The target is the CBM20 domain of glucoamylase ARB_02327-1 from Arthroderma benhamiae.

Target sequence: TALPTKNNVRFRLLATTQVGEDVFLVGSIPELGSWDVKKAVPLNADIYADNCHQWYVDIELPTAVAFEYKFIRKRGGEVVWEQDPNRKYTVPQTCGVSGAIKRDTWR

Starting antibody Fv (heavy chain H: and light chain L:, each numbered sequentially): VH: QVQLVQSGAEVKKPGASVKVSCKASGYTFTSYFLNWMRQAPGQGLEWMGWIIVKDGDTKYADKFQGRVTFTLDTSISTAYMELSRLRSDDTAVYYCARGGHTLHSPFYYWGQGTLVTVSS VL: DVVMTQSPLSLPVTLGQPASISCRSSQSVVSDFGVNYLHWYLQKPGQSPQLLIYKVSKRFSGVPDRFSGSGSGTDFTLKISRVEAEDVGVYYCMQNTHFPWTFGQGTKLEIK

Here is the predicted structure of the unmutated complex.
């Protein structure tokens, strides 16, 4: 029927990072790079502050598909992966409601 | 709120050095990049480099490498830009600007500018 | 160095009418991870520059919604849907994907 096949998701991550470090989202589906670090989705730190170490990205993803993901930090050539296990998510498929927020904290 | 206040205008002779201060308030000084730009009279903006306030690491545009030094006094939340061996074409308004937490952030807040005039 | 070329350099506009400013880069400003680090600033007469739009289309806090940005790769546009007297000044695009960070030469917007 007319249920949405895609939905906008805000991934919000609380993570303490060094100035100049970048954070990325990588996961099992193509929209998240199929685990390839070179295709990871960058997060924004434009609201990062000492009292709230917030990173986020808004991305449109397929609904009703279970996938796994992790965050990575990168500074220069060094890549640091989040600890195991992988995070898991399925984007909600909700009539008349768009947008979802996935709230995570590093570690 | 976030404020960057720069030192006053300076008049210098060719061959001298100038040191411009930029005092920050209204935010945690050590959490962001601080950038320096200049603007020659009637002309556009030119990026000179940045400093990572937390650790003092700097990046200078190649054009200024060897003549410019960025320093900090974190006890008074102040950054400095020193430009040496001045030439008449260094006459410009010099700006400090706070970037963000990441390298590719825009310049969110700017100082009021400091006119440096280099005349023989 | 990435050269940022703005057009027009001078833009006289009738109050209340739309305005459009083009910014083109000599090479793509798309980062390795698909982000266009292209930003717009306004320098009002006698003032320091102020951020308007960052990462192509995101409005900075306090910037009216009559300002919008678009584009990708090498071709970018800033639009003002209805020009007001307070919009007078010089508009600069800037890229900070590739060192050194570079600005366009500026577009002076005036009310005619």
């Amino acid at each position: 029927t007319a249920l949405p096949t895609k939905n906008n998701v805000r991934f919000r991550l609380l993570a303490t990072t060094q100035v100049g470090e970048d954070v990325f989202l990588v996961g099992s589906i193509p929209e998240l790079g199929s685990w390839d670090v070179k295709k990871a989705v960058p997060l924004n730190a434009d609201i990062y502050a000492d009292n709230c170490h917030q990173w986020y990205v808004d991305i449109e993803l397929p609904t009703a598909v279970a996938f796994e993901y992790k965050f990575i930090r990168k500074r220069g050539g060094e890549v640091v992966w989040e600890q195991d296990p992988n995070r898991k998510y399925t984007v909600p498929q909700t009539c008349g409601v768009s947008g979802a927020i996935k709230r995570d904290t590093w570690r | 709120q976030v404020q960057l206040v720069q030192s006053g205008a300076e008049v210098k002779k060719p061959g001298a050095s100038v040191k411009v201060s930029c005092k920050a308030s209204g935010y945690t000084f050590t959490s962001y990049f601080l950038n320096w730009m200049r603007q020659a009279p009637g002309q556009g903006l030119e990026w000179m480099g940045w400093i990572i306030v937390k650790d003092g690491d700097t990046k200078y545009a190649d054009k200024f490498q060897g003549r410019v030094t960025f320093t900090l006094d974190t006890s008074i939340s102040t950054a400095y830009m020193e430009l040496s061996r001045l030439r008449s074409d260094d006459t410009a308004v010099y700006y400090c600007a706070r970037g963000g937490h990441t390298l590719h952030s825009p310049f969110y807040y700017w100082g009021q500018g400091t006119l440096v005039t280099v005349s023989s | 160095d990435v050269v940022m070329t703005q057009s027009p350099l001078s833009l006289p506009v009738t109050l209340g009418q739309p305005a459009s400013i083009s910014c083109r880069s000599s090479q793509s400003v798309v980062s390795d991870f698909g982000v266009n680090y292209l930003h717009w600033y306004l320098q009002k007469p006698g003032q320091s520059p102020q951020l308007l739009i960052y990462k192509v289309s995101k409005r900075f806090s306090g910037v009216p919604d009559r300002f919008s940005g678009s584009g990708s790769g090498t071709d970018f546009t800033l639009k003002i849907s209805r020009v007001e007297a307070e919009d007078v000044g010089v508009y600069y695009c800037m890229q900070n994907t590739h060192f050194p960070w570079t600005f366009g030469q500026g577009t002076k917007l005036e009310i005619k």

All structures and binding effects here are model predictions, so experiments might show something different.

## Mutant 1: H:31

The change is S to K at position H:31 in CDR-H1, where serine hydrogen-bonds to target D50. Predicted affinity is lower, so serine stays. Lysine forms a salt bridge with D50, but H:H101 loses its hydrogen bond to the backbone of target Q18. The longer side chain may disturb the surrounding fit.

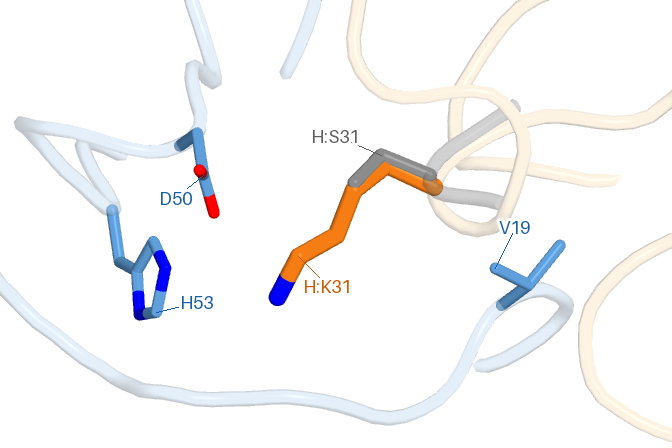
S to K at position H:31, with the old side chain gray, the new one orange, and target V19, D50 and H53 blue. Each close-up shows one of several predicted models, with close polar atoms joined by dashes; a bond that most other predictions lack is treated as absent in the text.

## Mutant 2: L:33

L:F33 in CDR-L1 rests against target F24, K38 and P42. With F to I at position L:33, the design is predicted to bind slightly worse, and the change is dropped. Isoleucine misses K38, and L:V35 loses contact with P42, suggesting that the ring covers this surface better.

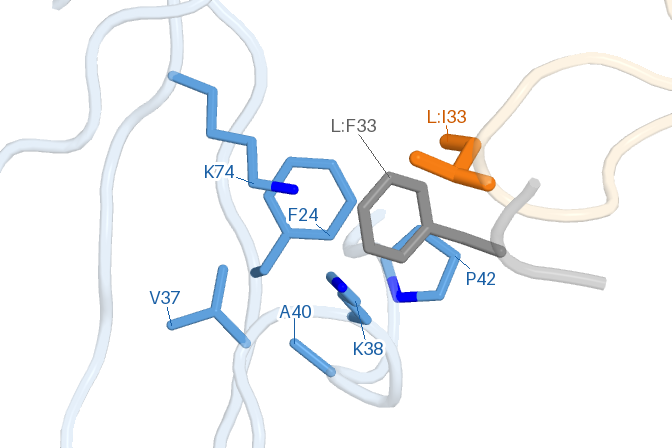
F to I at position L:33, near target F24, K38 and P42.

## Mutant 3: H:57 and L:98

This mutant combines D to K at position H:57 in CDR-H2 with H to Y at position L:98 in CDR-L3. Neither original residue consistently touches the target. Predicted affinity is essentially unchanged, and neither change is kept. H:K57 sits near the like charge of target R75, with no evident net cost, while L:Y98 finds no stable partner.

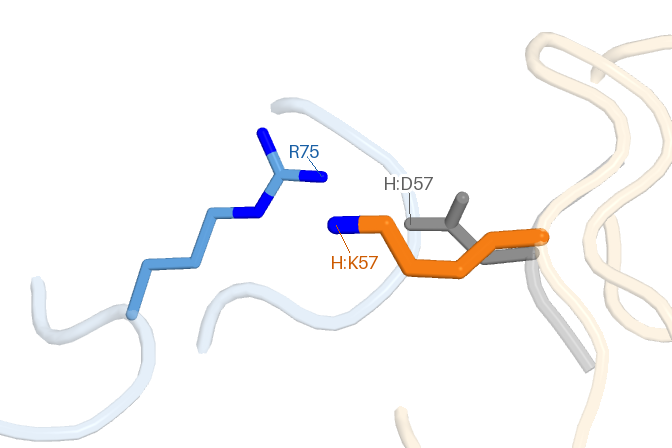
D to K at position H:57, near target R75.

## Mutant 4: L:55

Next is K to S at position L:55 in CDR-L2, replacing a lysine that hydrogen-bonds to target N44. The mutant is predicted to bind about equally well, so the starting design remains the running best. Serine makes no lasting contact, but L:K58 takes over the bond to N44 and H:D57 pairs with target R75, which may compensate.

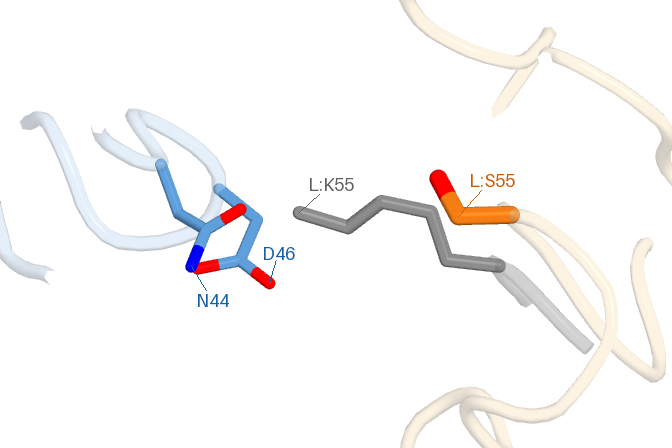
K to S at position L:55, near target N44 and D46.

## Mutant 5: H:33

In CDR-H1, F to L at position H:33 replaces a ring lying against target V19 and G20. Predicted affinity is lower, and phenylalanine stays. Leucine reaches only V19. New contacts elsewhere, including H:L103 against target G20, apparently do not make up for the smaller side chain.

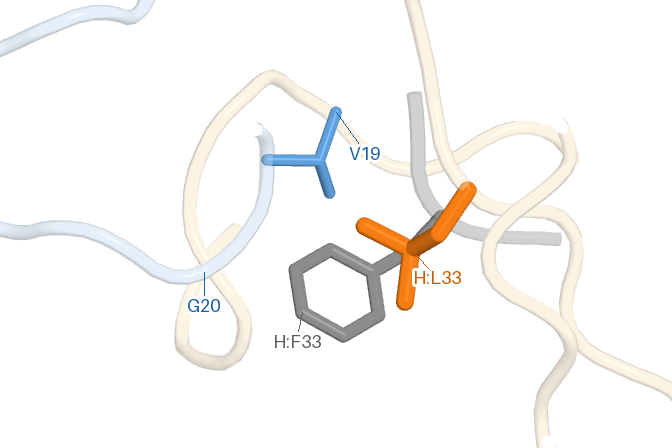
F to L at position H:33, near target V19 and G20.

## Mutant 6: H:29

The change is F to N at position H:29, a CDR-H1 residue with no stable target contact. This mutant is predicted to bind far better and becomes the running best.

Asparagine hydrogen-bonds to the backbone of target Y48 and D50 and touches A49. Alongside it, H:T30 gains hydrogen bonds to target D50, and H:S31 settles against target Y48. The small amide probably lets CDR-H1 sit more snugly on this loop, outweighing the contacts lost between H:T28 and target D50 and between L:Y54 and target D46.

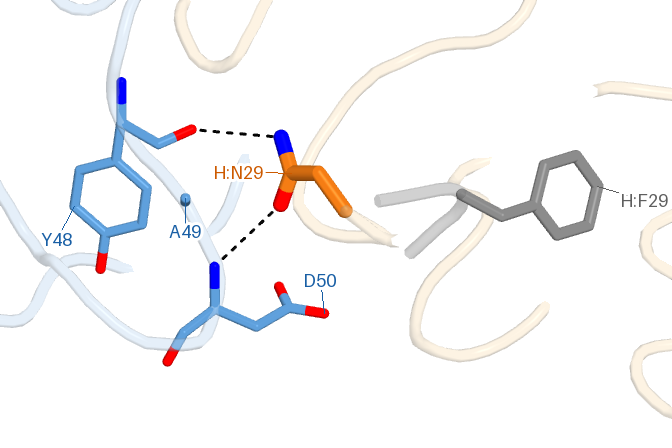
F to N at position H:29, with the old binder overlaid on the new pose, near target Y48, A49 and D50.

## Mutant 7: H:31 and H:33

Here S to K at position H:31 comes with F to L at position H:33. The serine touches target Y48 and hydrogen-bonds to D50, while the ring covers target V19 and G20. Predicted affinity is far lower, and both changes are discarded. No reliable binding arrangement emerges, so contacts cannot explain the drop, although each change was also unfavorable alone in the starting design.

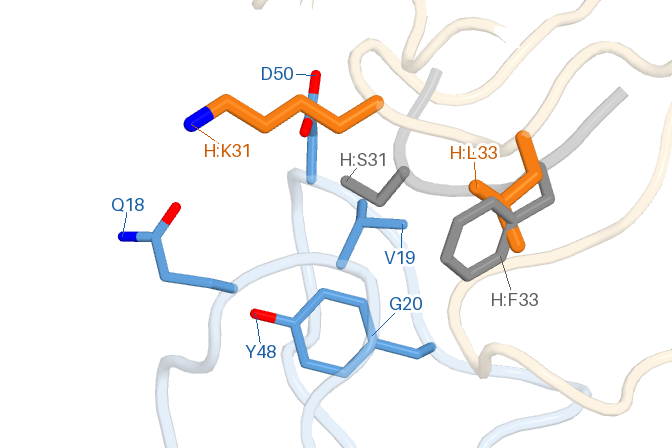
S to K at position H:31 and F to L at position H:33, with target V19, G20, Y48 and D50.

## Mutant 8: H:102

In CDR-H3, T to R at position H:102 replaces a residue touching target D22 and W55. Predicted affinity holds level, so threonine stays. Arginine forms a salt bridge with target D22 and touches A45 and W55, while H:N29 loses contact with target A49. That loss, or the cost of immobilizing a long charged side chain, may cancel the gain.

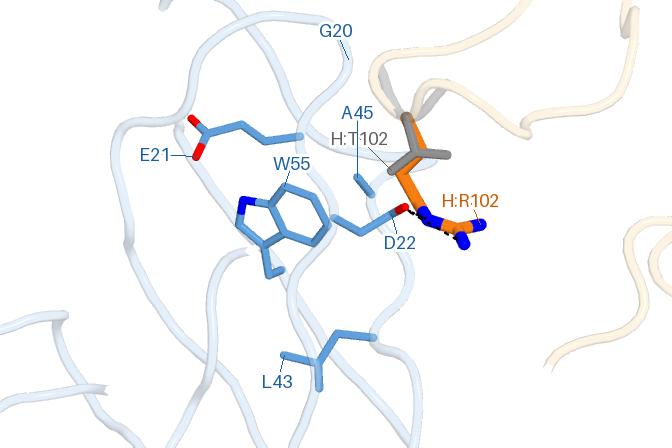
T to R at position H:102, near target D22, A45 and W55.

## Mutant 9: H:33 and H:101

The changes are F to W at position H:33 and H to V at position H:101. The phenylalanine contacts target V19 and G20. The CDR-H3 histidine hydrogen-bonds to target T17, Q18 and G20 and nestles among V19, A45, Y48 and W55.

The pair is predicted to bind far worse and is dropped. The modelled complex is too uncertain to assign contacts. Valine cannot make histidine's side-chain hydrogen bonds, and tryptophan may crowd its site, but their effects cannot be separated.

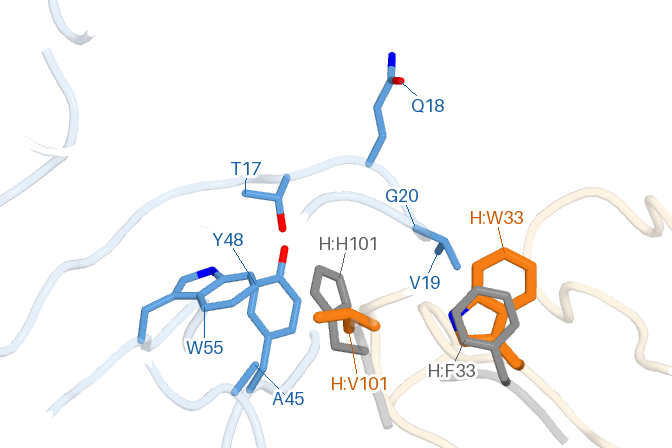
H to V at position H:101 and F to W at position H:33, with target T17, Q18, V19, G20, Y48 and W55.

## Mutant 10: H:33 and H:103

This mutant pairs F to L at position H:33 with L to F at position H:103 in CDR-H3. Both original residues touch target G20, and H:F33 also touches target V19. Predicted affinity is slightly higher, and both changes enter the running best.

H:L33 keeps only V19, H:F103 spans target G20 and R75, and H:T102 gains target E21. The new ring may make up for the one removed, though the H:103 change is not tested alone.

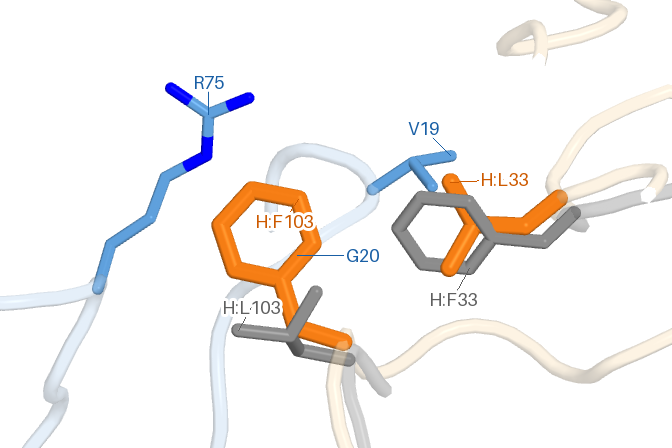
L to F at position H:103 and F to L at position H:33, near target V19, G20 and R75.

## Mutant 11: L:33

L:F33 now lies against target F24, V37, I72, K74 and V79. Changing F to M at position L:33 gives lower predicted affinity, so the ring stays. Methionine misses V79, and some CDR-H1 and H:H101 contacts disappear, although L:D32 gains packing against target K74. As with isoleucine, a nonaromatic side chain seems to fit less well.

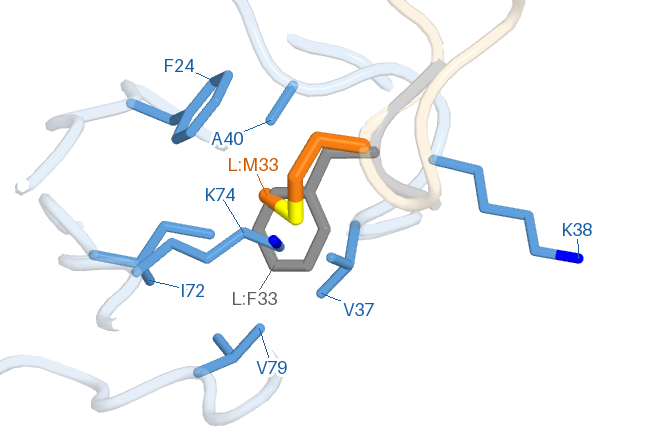
F to M at position L:33, near target F24, V37, I72, K74 and V79.

## Mutant 12: H:104

The change is H to Y at position H:104 in CDR-H3, where histidine only grazes target D22. The mutant is predicted to bind worse and is set aside. Tyrosine presses against D22 and other contacts appear, but H:T102 loses target E21. Shielding an acidic group from water could be costly, though the contacts give no clear explanation.

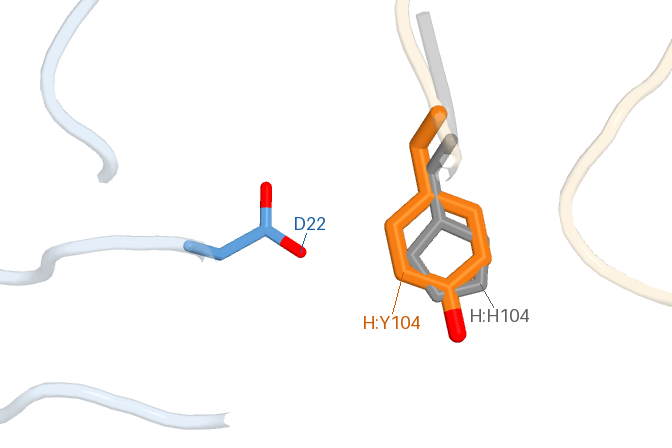
H to Y at position H:104, near target D22.

## Mutant 13: L:34 and L:37

CDR-L1 receives G to D at position L:34 and Y to N at position L:37. The glycine brushes target K38, and the tyrosine lightly touches target D22 and F24. Predicted affinity is lower, so neither is kept.

Aspartate forms no salt bridge with K38, and asparagine has no steady partner. Despite gains elsewhere, contacts with target E21, R75 and V79 are lost. Either change could be altering how the loop sits.

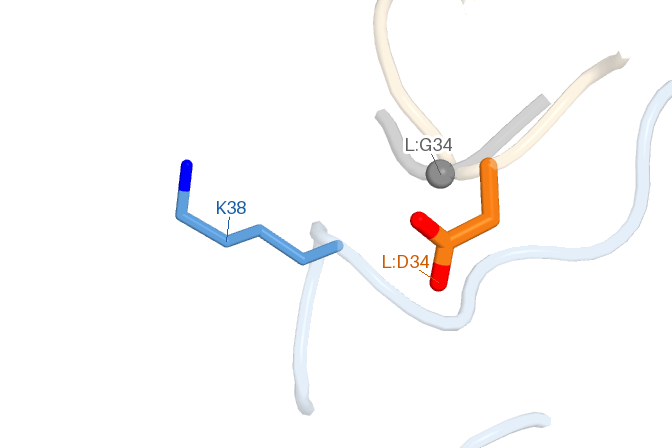
G to D at position L:34, near target K38.

## Mutant 14: H:108

In CDR-H3, Y to K at position H:108 replaces a tyrosine in marginal contact with target D46. This mutant is predicted to bind slightly better and becomes the running best. Lysine also only skims D46, so direct contacts do not explain the gain, but longer-range charge attraction might.

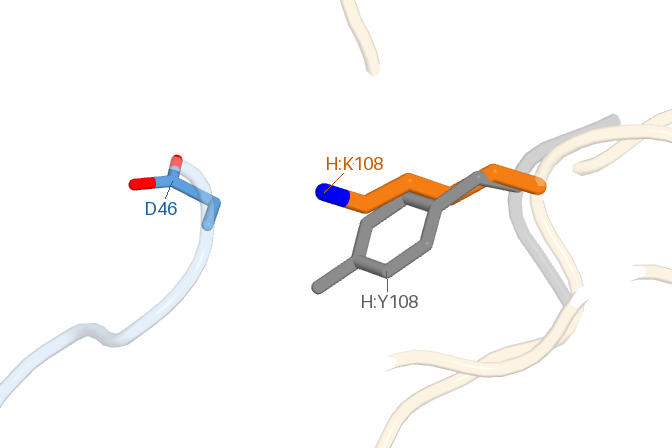
Y to K at position H:108, near target D46.

## The overall best and what the predictions favor

Mutant 14 is the overall best, carrying H:N29, H:L33, H:F103 and H:K108 with an unchanged light chain. Its predicted affinity is far higher than the starting design's, and its interface is modelled with confidence.

Final sequence: VH: QVQLVQSGAEVKKPGASVKVSCKASGYTNTSYLLNWMRQAPGQGLEWMGWIIVKDGDTKYADKFQGRVTFTLDTSISTAYMELSRLRSDDTAVYYCARGGHTFHSPFKYWGQGTLVTVSS VL: DVVMTQSPLSLPVTLGQPASISCRSSQSVVSDFGVNYLHWYLQKPGQSPQLLIYKVSKRFSGVPDRFSGSGSGTDFTLKISRVEAEDVGVYYCMQNTHFPWTFGQGTKLEIK

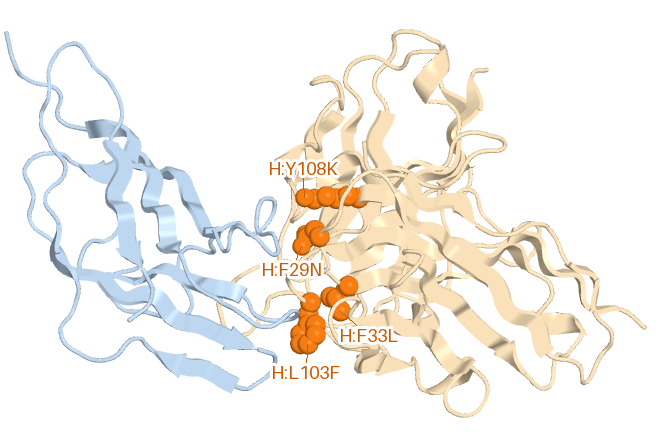
The whole final complex, with the target pale blue, the binder pale orange, and side chains that differ from the start as orange spheres.

Above all, the predictions favor small polar residues facing target Y48 to D50: asparagine at H:29, supported by H:T30 and H:S31. H:H101 appears to be another anchor, combining hydrogen bonds to the target's T17 to G20 loop with packing against Y48 and W55.

Around target V19 and G20, they favor hydrophobic cover from H:33, H:I52 and H:103, with leucine at H:33 favorable only when paired with phenylalanine at H:103. The patch around target F24 prefers an aromatic ring at L:33, with L:D32 nearby forming a salt bridge to target K74. Lysine at H:108 adds a little.

The predictions argue against lysine at H:31, isoleucine or methionine at L:33, tyrosine at H:104, and the pairs H:W33 with H:V101 and L:D34 with L:N37. An extra salt bridge is not enough in itself: neither the one at H:31 nor the one at H:102 raises predicted affinity.